# Problems in Binding a Response Regulatory Domain

The target is a response regulatory domain-containing protein from Actinomycetes.

Target sequence: MSASVLIVEDDVQIARALLVNLRARGYRTLHAATGVQCLQLAADEHPDVVLLDLGLPDLEGGEVIDGIRGWSTMPIIVVSARHDSHSKVDALDRGADDFVTKPFAMDELLARLRAALRRALPDPRHAVVETSDGRLRVIPQGIVRRFQSQPRAD

Starting binder sequence: SEDVAGLTLDELIRYAVDRHMEIERGGDAEEAADAVNRIVDSYFSAHPELMSPDNPAYYEVQSRIFEELQ

Predicted complex (target, then binder):
Amino acid sequence: MSASVLIVEDDVQIARALLVNLRARGYRTLHAATGVQCLQLAADEHPDVVLLDLGLPDLEGGEVIDGIRGWSTMPIIVVSARHDSHSKVDALDRGADDFVTKPFAMDELLARLRAALRRALPDPRHAVVETSDGRLRVIPQGIVRRFQSQPRAD
Amino acid sequence: SEDVAGLTLDELIRYAVDRHMEIERGGDAEEAADAVNRIVDSYFSAHPELMSPDNPAYYEVQSRIFEELQ
């Protein structure tokens, strides 16, 4: 079963470049041009990873991250033209898993995508596991999302 | 790697398509796609003026190469 990638990008040329590169490598692709479409497709289609542009026309990227994190731990890689450390830190603090600055080398983005899929926490409907031979599998896990308390030092 | 820095964008696209076809003929389609990305990324590393958020050349080149291979 090939992994699915939700591309969230309103720039047609960037979205097309991502789509053709991902398809060439066997990924299934979904595309949203707005934050609202992203939230709808994420909930309806349960992609294995989201590539999220912060420069969306309708919602701030942080709102999109928050919306997904309300119900899912699916990997989110932010792809943004902004270099400032405030934007990067804010995205990561809200739950993004990685941040890539435009313009990006396609090989670097693809490597980060593979890494995110390897480290993914279970989606309520999917789990990604690495077998002893290094392959990644997507396994249906039902609708239950695990919520674990973390040790705290007081 | 190869000196592609002196090519025009049209020459770059032709070179990458030809290289992809050569490797794919050897039976490794994923390596062929990886070779395209290395060629294109090498070119744009040598032309940092073309790597701007306001300039779609990088993404257009990527799209044109893979569309030609369809």
């Amino acid at each position: 079963m090939s992994a699915s990638v939700l591309i969230v990008e309103d720039d047609v040329q960037i979205a097309r470049a991502l789509l053709v590169n991902l398809r060439a490598r066997g990924y299934r692709t979904l595309h949203a041009a707005t934050g609202v479409q992203c939230l709808q497709l994420a909930a309806d289609e349960h992609p294995d990873v989201v590539l999220l542009d912060l420069g969306l026309p309708d919602l701030e990227g942080g709102e999109v991250i928050d919306g997904i994190r309300g119900w899912s731990t699916m990997p989110i890689i932010v792809v943004s033209a902004r270099h400032d450390s405030h934007s990067k830190v804010d995205a990561l603090d809200r739950g993004a898993d990685d941040f890539v600055t435009k313009p990006f080398a396609m090989d670097e983005l693809l490597a980060r995508l593979r890494a995110a899929l390897r480290r993914a926490l279970p989606d309520p409907r999917h789990a990604v596991v690495e077998t002893s031979d290094g392959r990644l599998r997507v396994i249906p896990q039902g609708i239950v999302r695990r919520f674990q308390s973390q040790p705290r030092a007081d | 790697s190869e000196d592609v820095a002196g090519l025009t964008l049209d020459e770059l696209i032709r070179y990458a398509v030809d290289r992809h076809m050569e490797i794919e003929r050897g039976g490794d389609a994923e390596e062929a796609a990886d070779a395209v990305n290395r060629i294109v990324d090498s070119y744009f590393s040598a032309h940092p003026e073309l790597m701007s958020p306001d300039n779609p050349a990088y993404y257009e080149v990527q799209s044109r190469i893979f569309e030609e291979l369809q």

Every structure and every binding call below is computed by structure prediction; none has been measured.

## E60W and Q62M

Problem: The starting design is the current lead. The mutant carries two edits in binder helix 3: E60W swaps an acid for a large aromatic, and Q62M swaps a polar amide for a greasy, flexible chain. The model gives no trustworthy placement of the lead on the target, so no contacts can be assigned to E60 or Q62. Does the E60W, Q62M variant enhance binding of the binder to the target?

Solution: No, it is predicted to reduce binding. The mutant has no reliable placement either, so W60 and M62 have no contacts to read, and the contacts cannot explain the drop. The starting design remains the current lead.

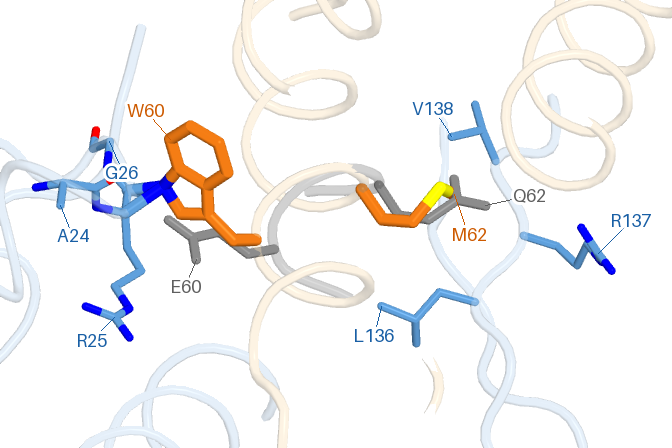
E60W and Q62M, with the old side chains in gray, the new ones in orange and target residues including A24, R25 and R137 in blue. Only one of the repeated predictions is pictured each time, with dashes for its possible hydrogen bonds; a bond that most other predictions lack is treated as absent in the text.

## A33E and D34K

Problem: Two neighbors in binder helix 2 change together. A33E puts an acid where there was a small, neutral side chain, and D34K turns a negative charge into a positive one. What A33 and D34 touch in the lead is unknown, again for want of a dependable pose. Describe the change in predicted affinity resulting from A33E and D34K.

Solution: Predicted affinity falls. The mutant's pose is no clearer, so neither E33 nor K34 can be tied to a target residue. The pair redraws the charge on this stretch of helix, but whether that causes the loss is open. The lead is unchanged.

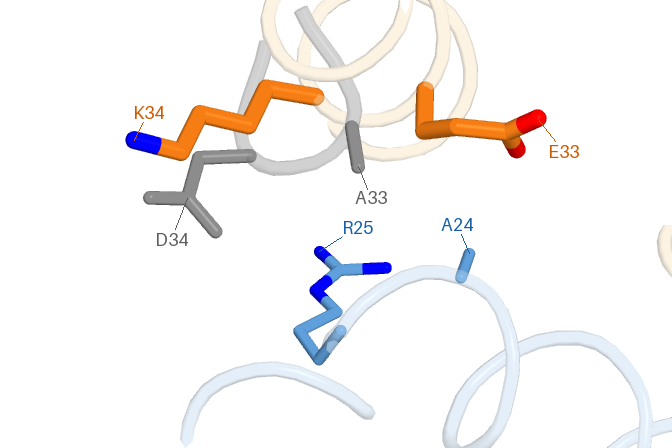
A33E and D34K, drawn with target residues A24 and R25.

## Y59H

Problem: A single edit in binder helix 3 replaces the large aromatic ring of Y59 with the smaller, more polar ring of histidine. The contacts of Y59 in the current lead cannot be stated with confidence. Tell me whether Y59H affects how the binder binds the target.

Solution: It seems to: binding is predicted to weaken. H59 has no dependable contacts, so the structure offers no direct explanation. Because this edit stands alone, though, the loss belongs to it, and the smaller, more polar ring is a possible reason. The starting design is kept.

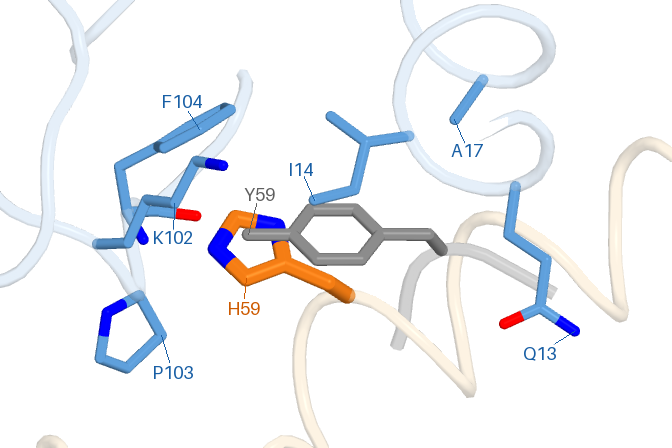
Y59H, drawn with target residues including I14, A17 and F104.

## P56A, Y58H and Y59F

Problem: Three edits fall in binder helix 3. P56A replaces a rigid proline with a small alanine, Y58H exchanges a tyrosine for a histidine, and Y59F removes only a hydroxyl. None of the three old residues has an assignable contact in the lead. Does the P56A, Y58H, Y59F variant enhance binding of the binder to the target?

Solution: No, the prediction is that it reduces binding. A56, H58 and F59 are all left without a readable pose. With three changes made at once, the fault cannot be placed on any one of them; in particular, this does not show that phenylalanine is unsuitable at 59. The lead stands.

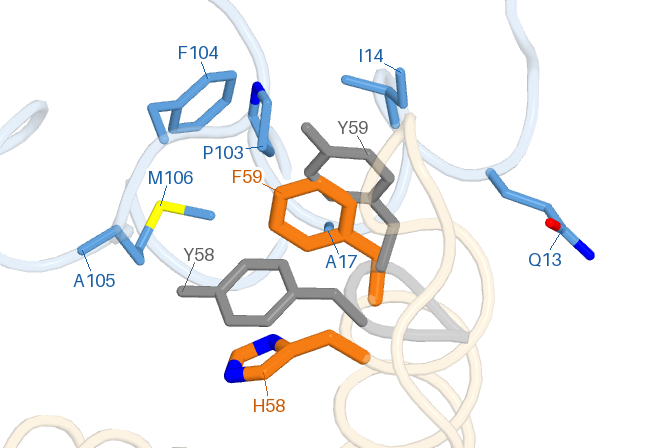
P56A, Y58H and Y59F, with Y58H and Y59F in view beside target residues including I14, F104 and M106.

## P56R and Q62A

Problem: Binder helix 3 changes at two places. P56R brings in a long, positively charged side chain, while Q62A trims a polar one to a methyl group. As before, the lead gives no firm contacts for P56 or Q62. Describe the change in predicted affinity resulting from P56R and Q62A.

Solution: Predicted affinity falls. R56 and A62 gain no contacts that can be trusted, and the two effects cannot be separated. The contacts leave the result unexplained, and the starting design is still the current lead.

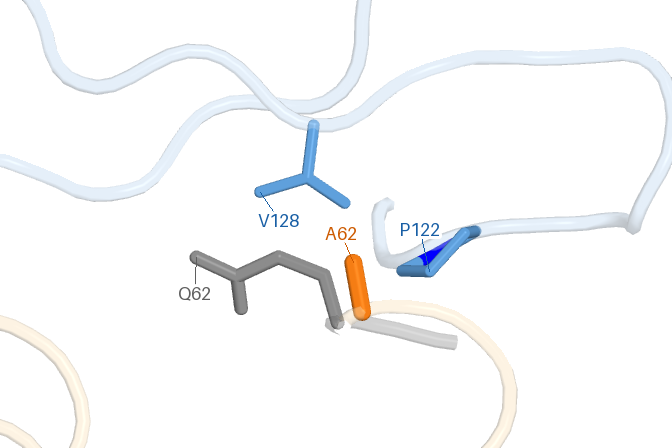
P56R and Q62A, with Q62A in view beside target residues P122 and V128.

## M51V and Y58W

Problem: M51V shortens a greasy side chain in the loop between binder helices 2 and 3. Y58W, in helix 3, replaces tyrosine with the bulkier tryptophan. Neither old residue has a contact that can be named in the lead. Tell me whether M51V and Y58W together affect how the binder binds the target.

Solution: They seem to: binding is predicted to weaken. V51 and W58 come without a reliable pose, so no contact accounts for the decline, and either edit could be responsible. The lead is not replaced.

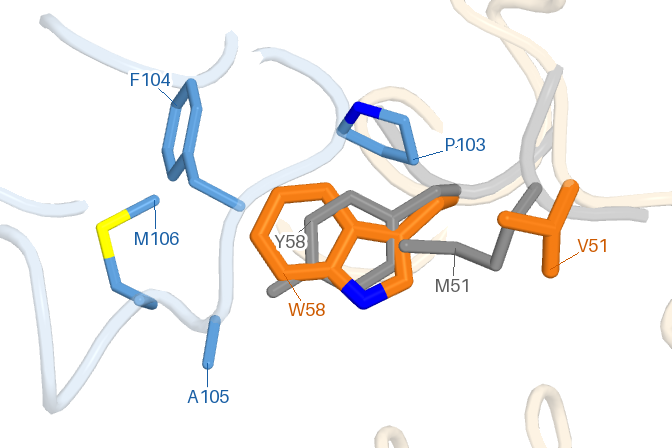
M51V and Y58W, drawn with target residues P103, F104, A105 and M106.

## N37M and R38Q

Problem: Two adjacent edits sit in binder helix 2. N37M trades a polar amide for a long hydrophobic chain, and R38Q removes a positive charge but keeps a polar side chain. N37 and R38 have no assignable contacts in the lead. Does the N37M, R38Q variant enhance binding of the binder to the target?

Solution: Yes, it is predicted to enhance binding, and by a large margin. The complex now has a pose that can be read. M37 rests against target N21 and M106, while Q38 makes no lasting contact. A plausible reason is the greasy contact between M37 and M106, though the edits were not tested apart and losing the charge of R38 may also matter. This mutant becomes the current lead.

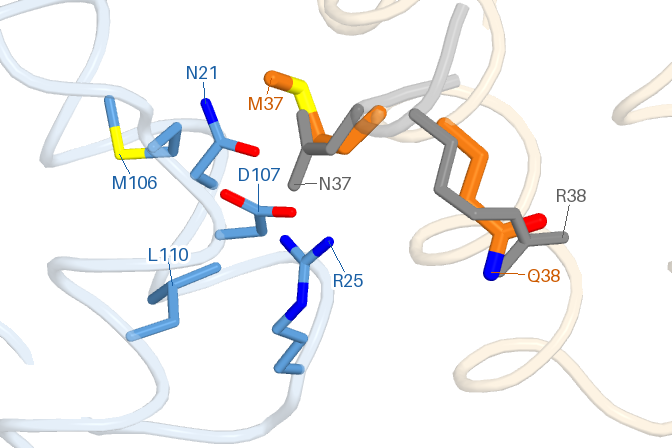
N37M and R38Q, drawn with target residues including N21, M106 and D107.

## D41L and E60D

Problem: In the new lead, D41 of binder helix 2 lies near target D107, two negative charges close together. E60, in helix 3, lies against target Q13. D41L removes the charge in favor of a greasy side chain; E60D keeps the charge but shortens its reach. Describe the change in predicted affinity resulting from D41L and E60D.

Solution: Predicted affinity falls steeply. The reliable pose is lost, so L41 and D60 have no contacts to compare. Relieving the repulsion at D107 might have been expected to help, and the contacts do not show why the pair fails. The N37M, R38Q design stays in the lead.

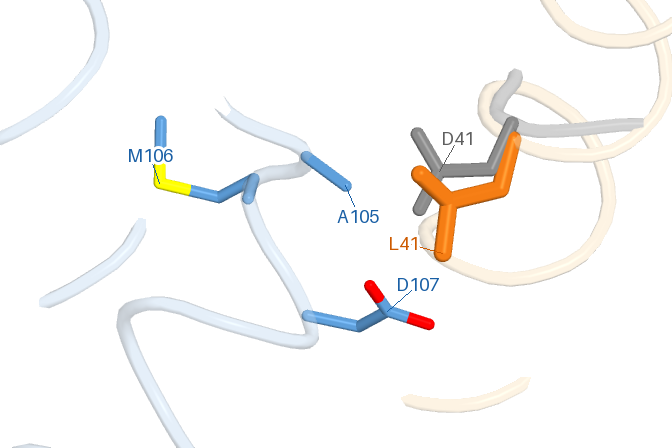
D41L and E60D, with D41L in view beside target residues A105, M106 and D107.

## Y59Q and E60H

Problem: Y59, in binder helix 3, packs against target I14, A17 and F104, and its neighbor E60 against Q13. Y59Q replaces the aromatic ring with a polar chain, and E60H replaces an acid with an imidazole ring. Tell me whether Y59Q and E60H together affect how the binder binds the target.

Solution: They seem to: binding is predicted to weaken greatly. Neither Q59 nor H60 has a pose to trust. A likely contributor is the loss of the tyrosine ring from a largely hydrophobic patch, which glutamine suits poorly, but E60H changed too. The lead is retained.

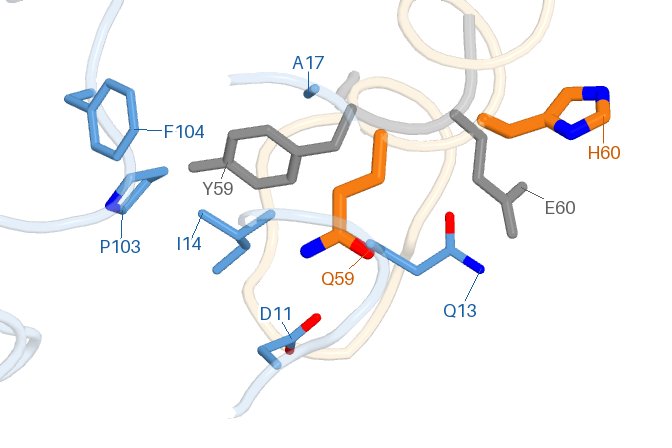
Y59Q and E60H, drawn with target residues including Q13, I14, A17 and F104.

## P56S

Problem: One edit is made near the start of binder helix 3. In the current lead P56 packs against target Q13; P56S puts a small, polar side chain there. Does the P56S variant enhance binding of the binder to the target?

Solution: No, it is predicted to reduce binding. S56 only grazes Q13. Contacts also vanish elsewhere: Y58 with A105, E60 with Q13 and Q62 with A17. Serine's smaller surface may give Q13 less to rest on. The lead keeps its proline.

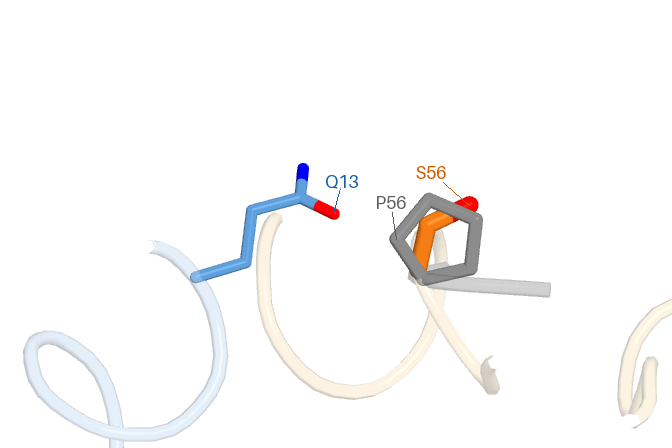
P56S, drawn with target residue Q13.

## M51F, N55P and P56S

Problem: P56S returns with two loop edits. In the lead, M51 packs against target P103, N55 has no lasting contact and P56 packs against Q13. M51F adds an aromatic ring, and N55P swaps a polar side chain for a rigid, less polar one. Describe the change in predicted affinity resulting from M51F, N55P and P56S.

Solution: Predicted affinity rises. F51 covers both P103 and F104, P55 now meets P103, and S56 hydrogen-bonds to Q13, including through its backbone. E60 loses its packing on Q13 and Q62 its packing on A17. Since P56S alone did worse, the loop edits probably supply the gain, perhaps through added hydrophobic contact, though which one matters more is unresolved. This is the new current lead.

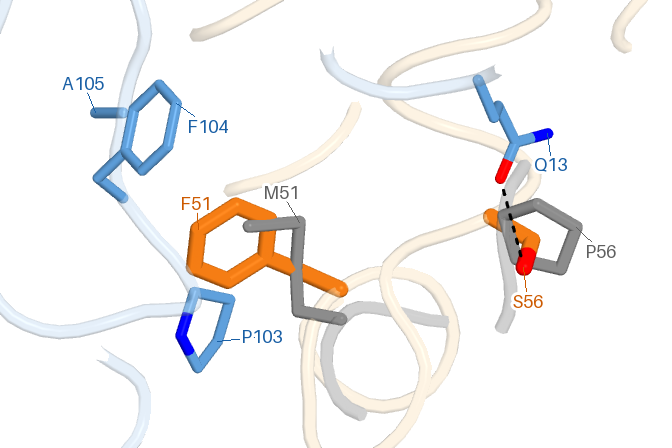
M51F, N55P and P56S, with M51F and P56S in view beside target residues Q13, P103, F104 and A105.

## F51I and Y59V

Problem: Two aromatic residues are edited. F51, in the loop, packs against target P103 and F104; Y59, in helix 3, against Q13, I14, A17 and F104. F51I and Y59V keep both positions hydrophobic but take away the rings. Tell me whether F51I and Y59V together affect how the binder binds the target.

Solution: They seem to: binding is predicted to weaken greatly, and the dependable pose goes with it. Greasy character alone appears not to be enough; the size of the lost rings may matter, though the mutant cannot say which one counts more. The lead is unchanged.

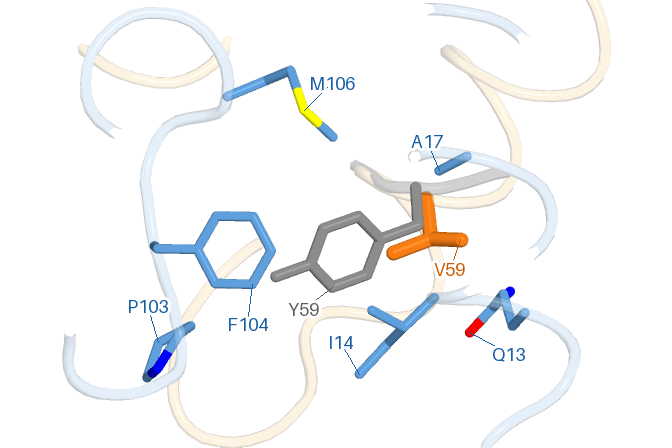
F51I and Y59V, with Y59V in view beside target residues including I14, A17 and F104.

## D41H, F51Y and S56Q

Problem: In the lead, D41 sits near the like charge of target D107, F51 packs on P103 and F104, and S56 hydrogen-bonds to Q13. D41H removes the acid, F51Y adds a hydroxyl to the ring, and S56Q lengthens a polar side chain. Does the D41H, F51Y, S56Q variant enhance binding of the binder to the target?

Solution: No, it is predicted to reduce binding, and severely. H41 makes only a glancing contact with A105, Y51 keeps P103 but loses F104, and Q56 holds nothing steadily. Binder Y59 also lets go of Q13. The lost contacts fit the decline but do not divide the blame. The lead holds.

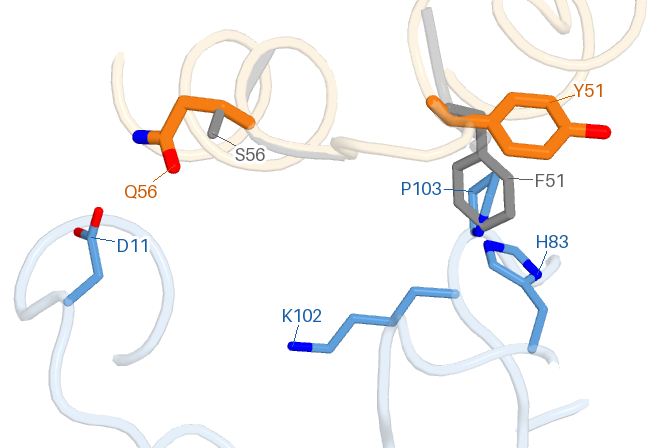
D41H, F51Y and S56Q, with F51Y and S56Q in view beside target residues including K102 and P103.

## D41Q and E60D

Problem: D41 still faces the like charge of target D107, and E60 now has only a slight contact with Q13. D41Q offers a neutral, polar side chain of greater length; E60D again shortens the acid. Describe the change in predicted affinity resulting from D41Q and E60D.

Solution: Predicted affinity falls sharply. Q41 and D60 have no trustworthy pose. As with D41L and E60D, easing the apparent repulsion brings no benefit, and the contacts give no reason. The lead carries on.

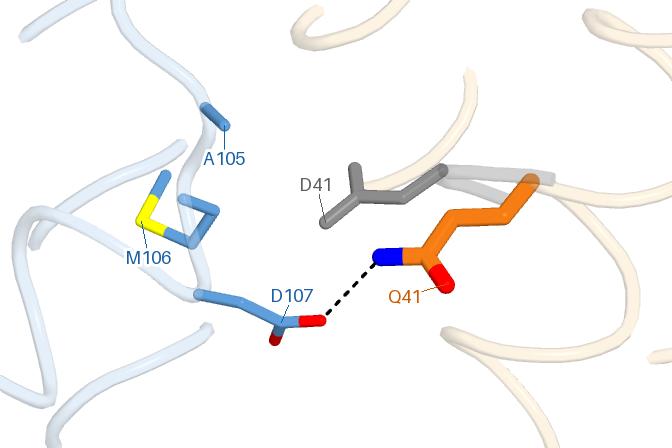
D41Q and E60D, with D41Q in view beside target residues A105, M106 and D107.

## D34M and Q38K

Problem: Both edits are in binder helix 2. D34 forms a salt bridge with target R25, and Q38 lightly touches D107. D34M replaces the acid with a neutral, greasy chain; Q38K introduces a positive charge near an acidic target residue. Tell me whether D34M and Q38K together affect how the binder binds the target.

Solution: They seem to: binding is predicted to weaken by a wide margin. No reliable pose survives for M34 or K38. Methionine cannot replace the salt bridge to R25, which may explain part of the loss, but the share due to Q38K is unknown. The lead stays put.

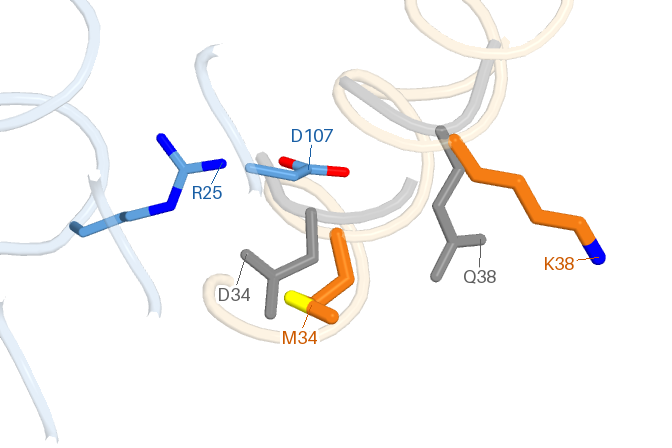
D34M and Q38K, drawn with target residues R25 and D107.

## S63I

Problem: In the lead, S63 of binder helix 3 packs on target R16, and its side chain hydrogen-bonds to the backbone of A17. S63I gives up that small polar group for a branched, hydrophobic one. Does the S63I variant enhance binding of the binder to the target?

Solution: Yes, it is predicted to enhance binding. I63 packs against both R16 and A17. The likely reason is that broader hydrophobic contact more than repays the lost hydrogen bond. As the only edit, S63I earns the credit, and its mutant becomes the current lead.

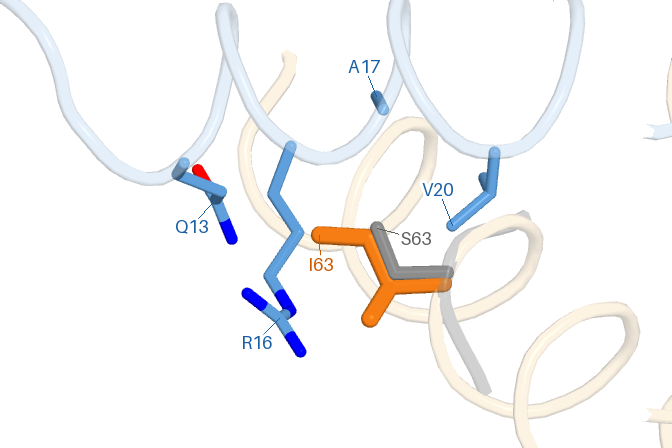
S63I, drawn with target residues Q13, R16, A17 and V20.

## The Overall Best Design

The S63I mutant is the overall best, predicted to bind far better than the start. It carries N37M, R38Q, M51F, N55P, P56S and S63I.

Final binder sequence: SEDVAGLTLDELIRYAVDRHMEIERGGDAEEAADAVMQIVDSYFSAHPELFSPDPSAYYEVQIRIFEELQ

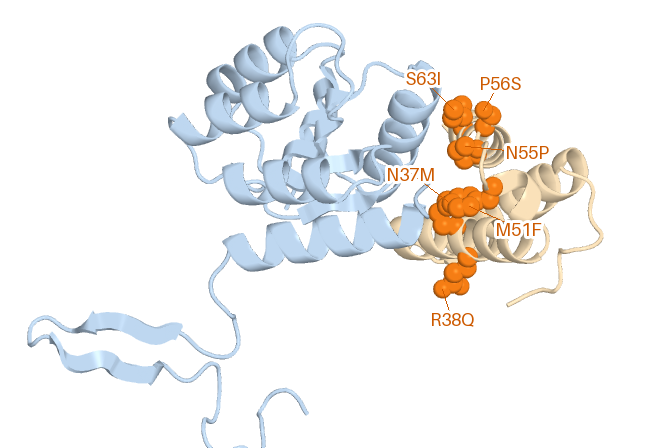
The whole final complex, with the target in pale blue, the binder in pale orange and the side chains that differ from the start as orange spheres.

## What This Target Wants from a Binder

The predictions favor a mostly hydrophobic interface with charged and polar contacts around it. Y59 is central, packing on target Q13, I14, A17 and F104. Histidine alone did worse there, and mutants with glutamine or valine failed alongside other edits, so a large aromatic is the safer choice; phenylalanine remains unsettled.

In the loop, F51 covers P103 and F104, and P55 adds to the contact with P103. Mutants with isoleucine or tyrosine at 51 lost ground, always with partner edits. In helix 2, M37 suits M106, although its gain came together with R38Q. At 63, isoleucine is the clearest lesson, since it was tested alone. F66, never varied, packs on V20, N21 and A24.

Charge should match the target: D34 pairs with target R25, and E67 with R16. Keeping an acid at 34 looks wise. D41 is a caution, because it sits near the like charge of D107, yet every mutant replacing it did much worse, each with other edits present.

Position 56 depends on its surroundings: serine hurt alone but belongs to the better loop combination, where its backbone bonds to Q13. What to avoid, on these predictions, is shrinking or polarizing the aromatic contacts, discarding the acid that meets R25, or judging an edit by its chemistry without regard to its neighbors.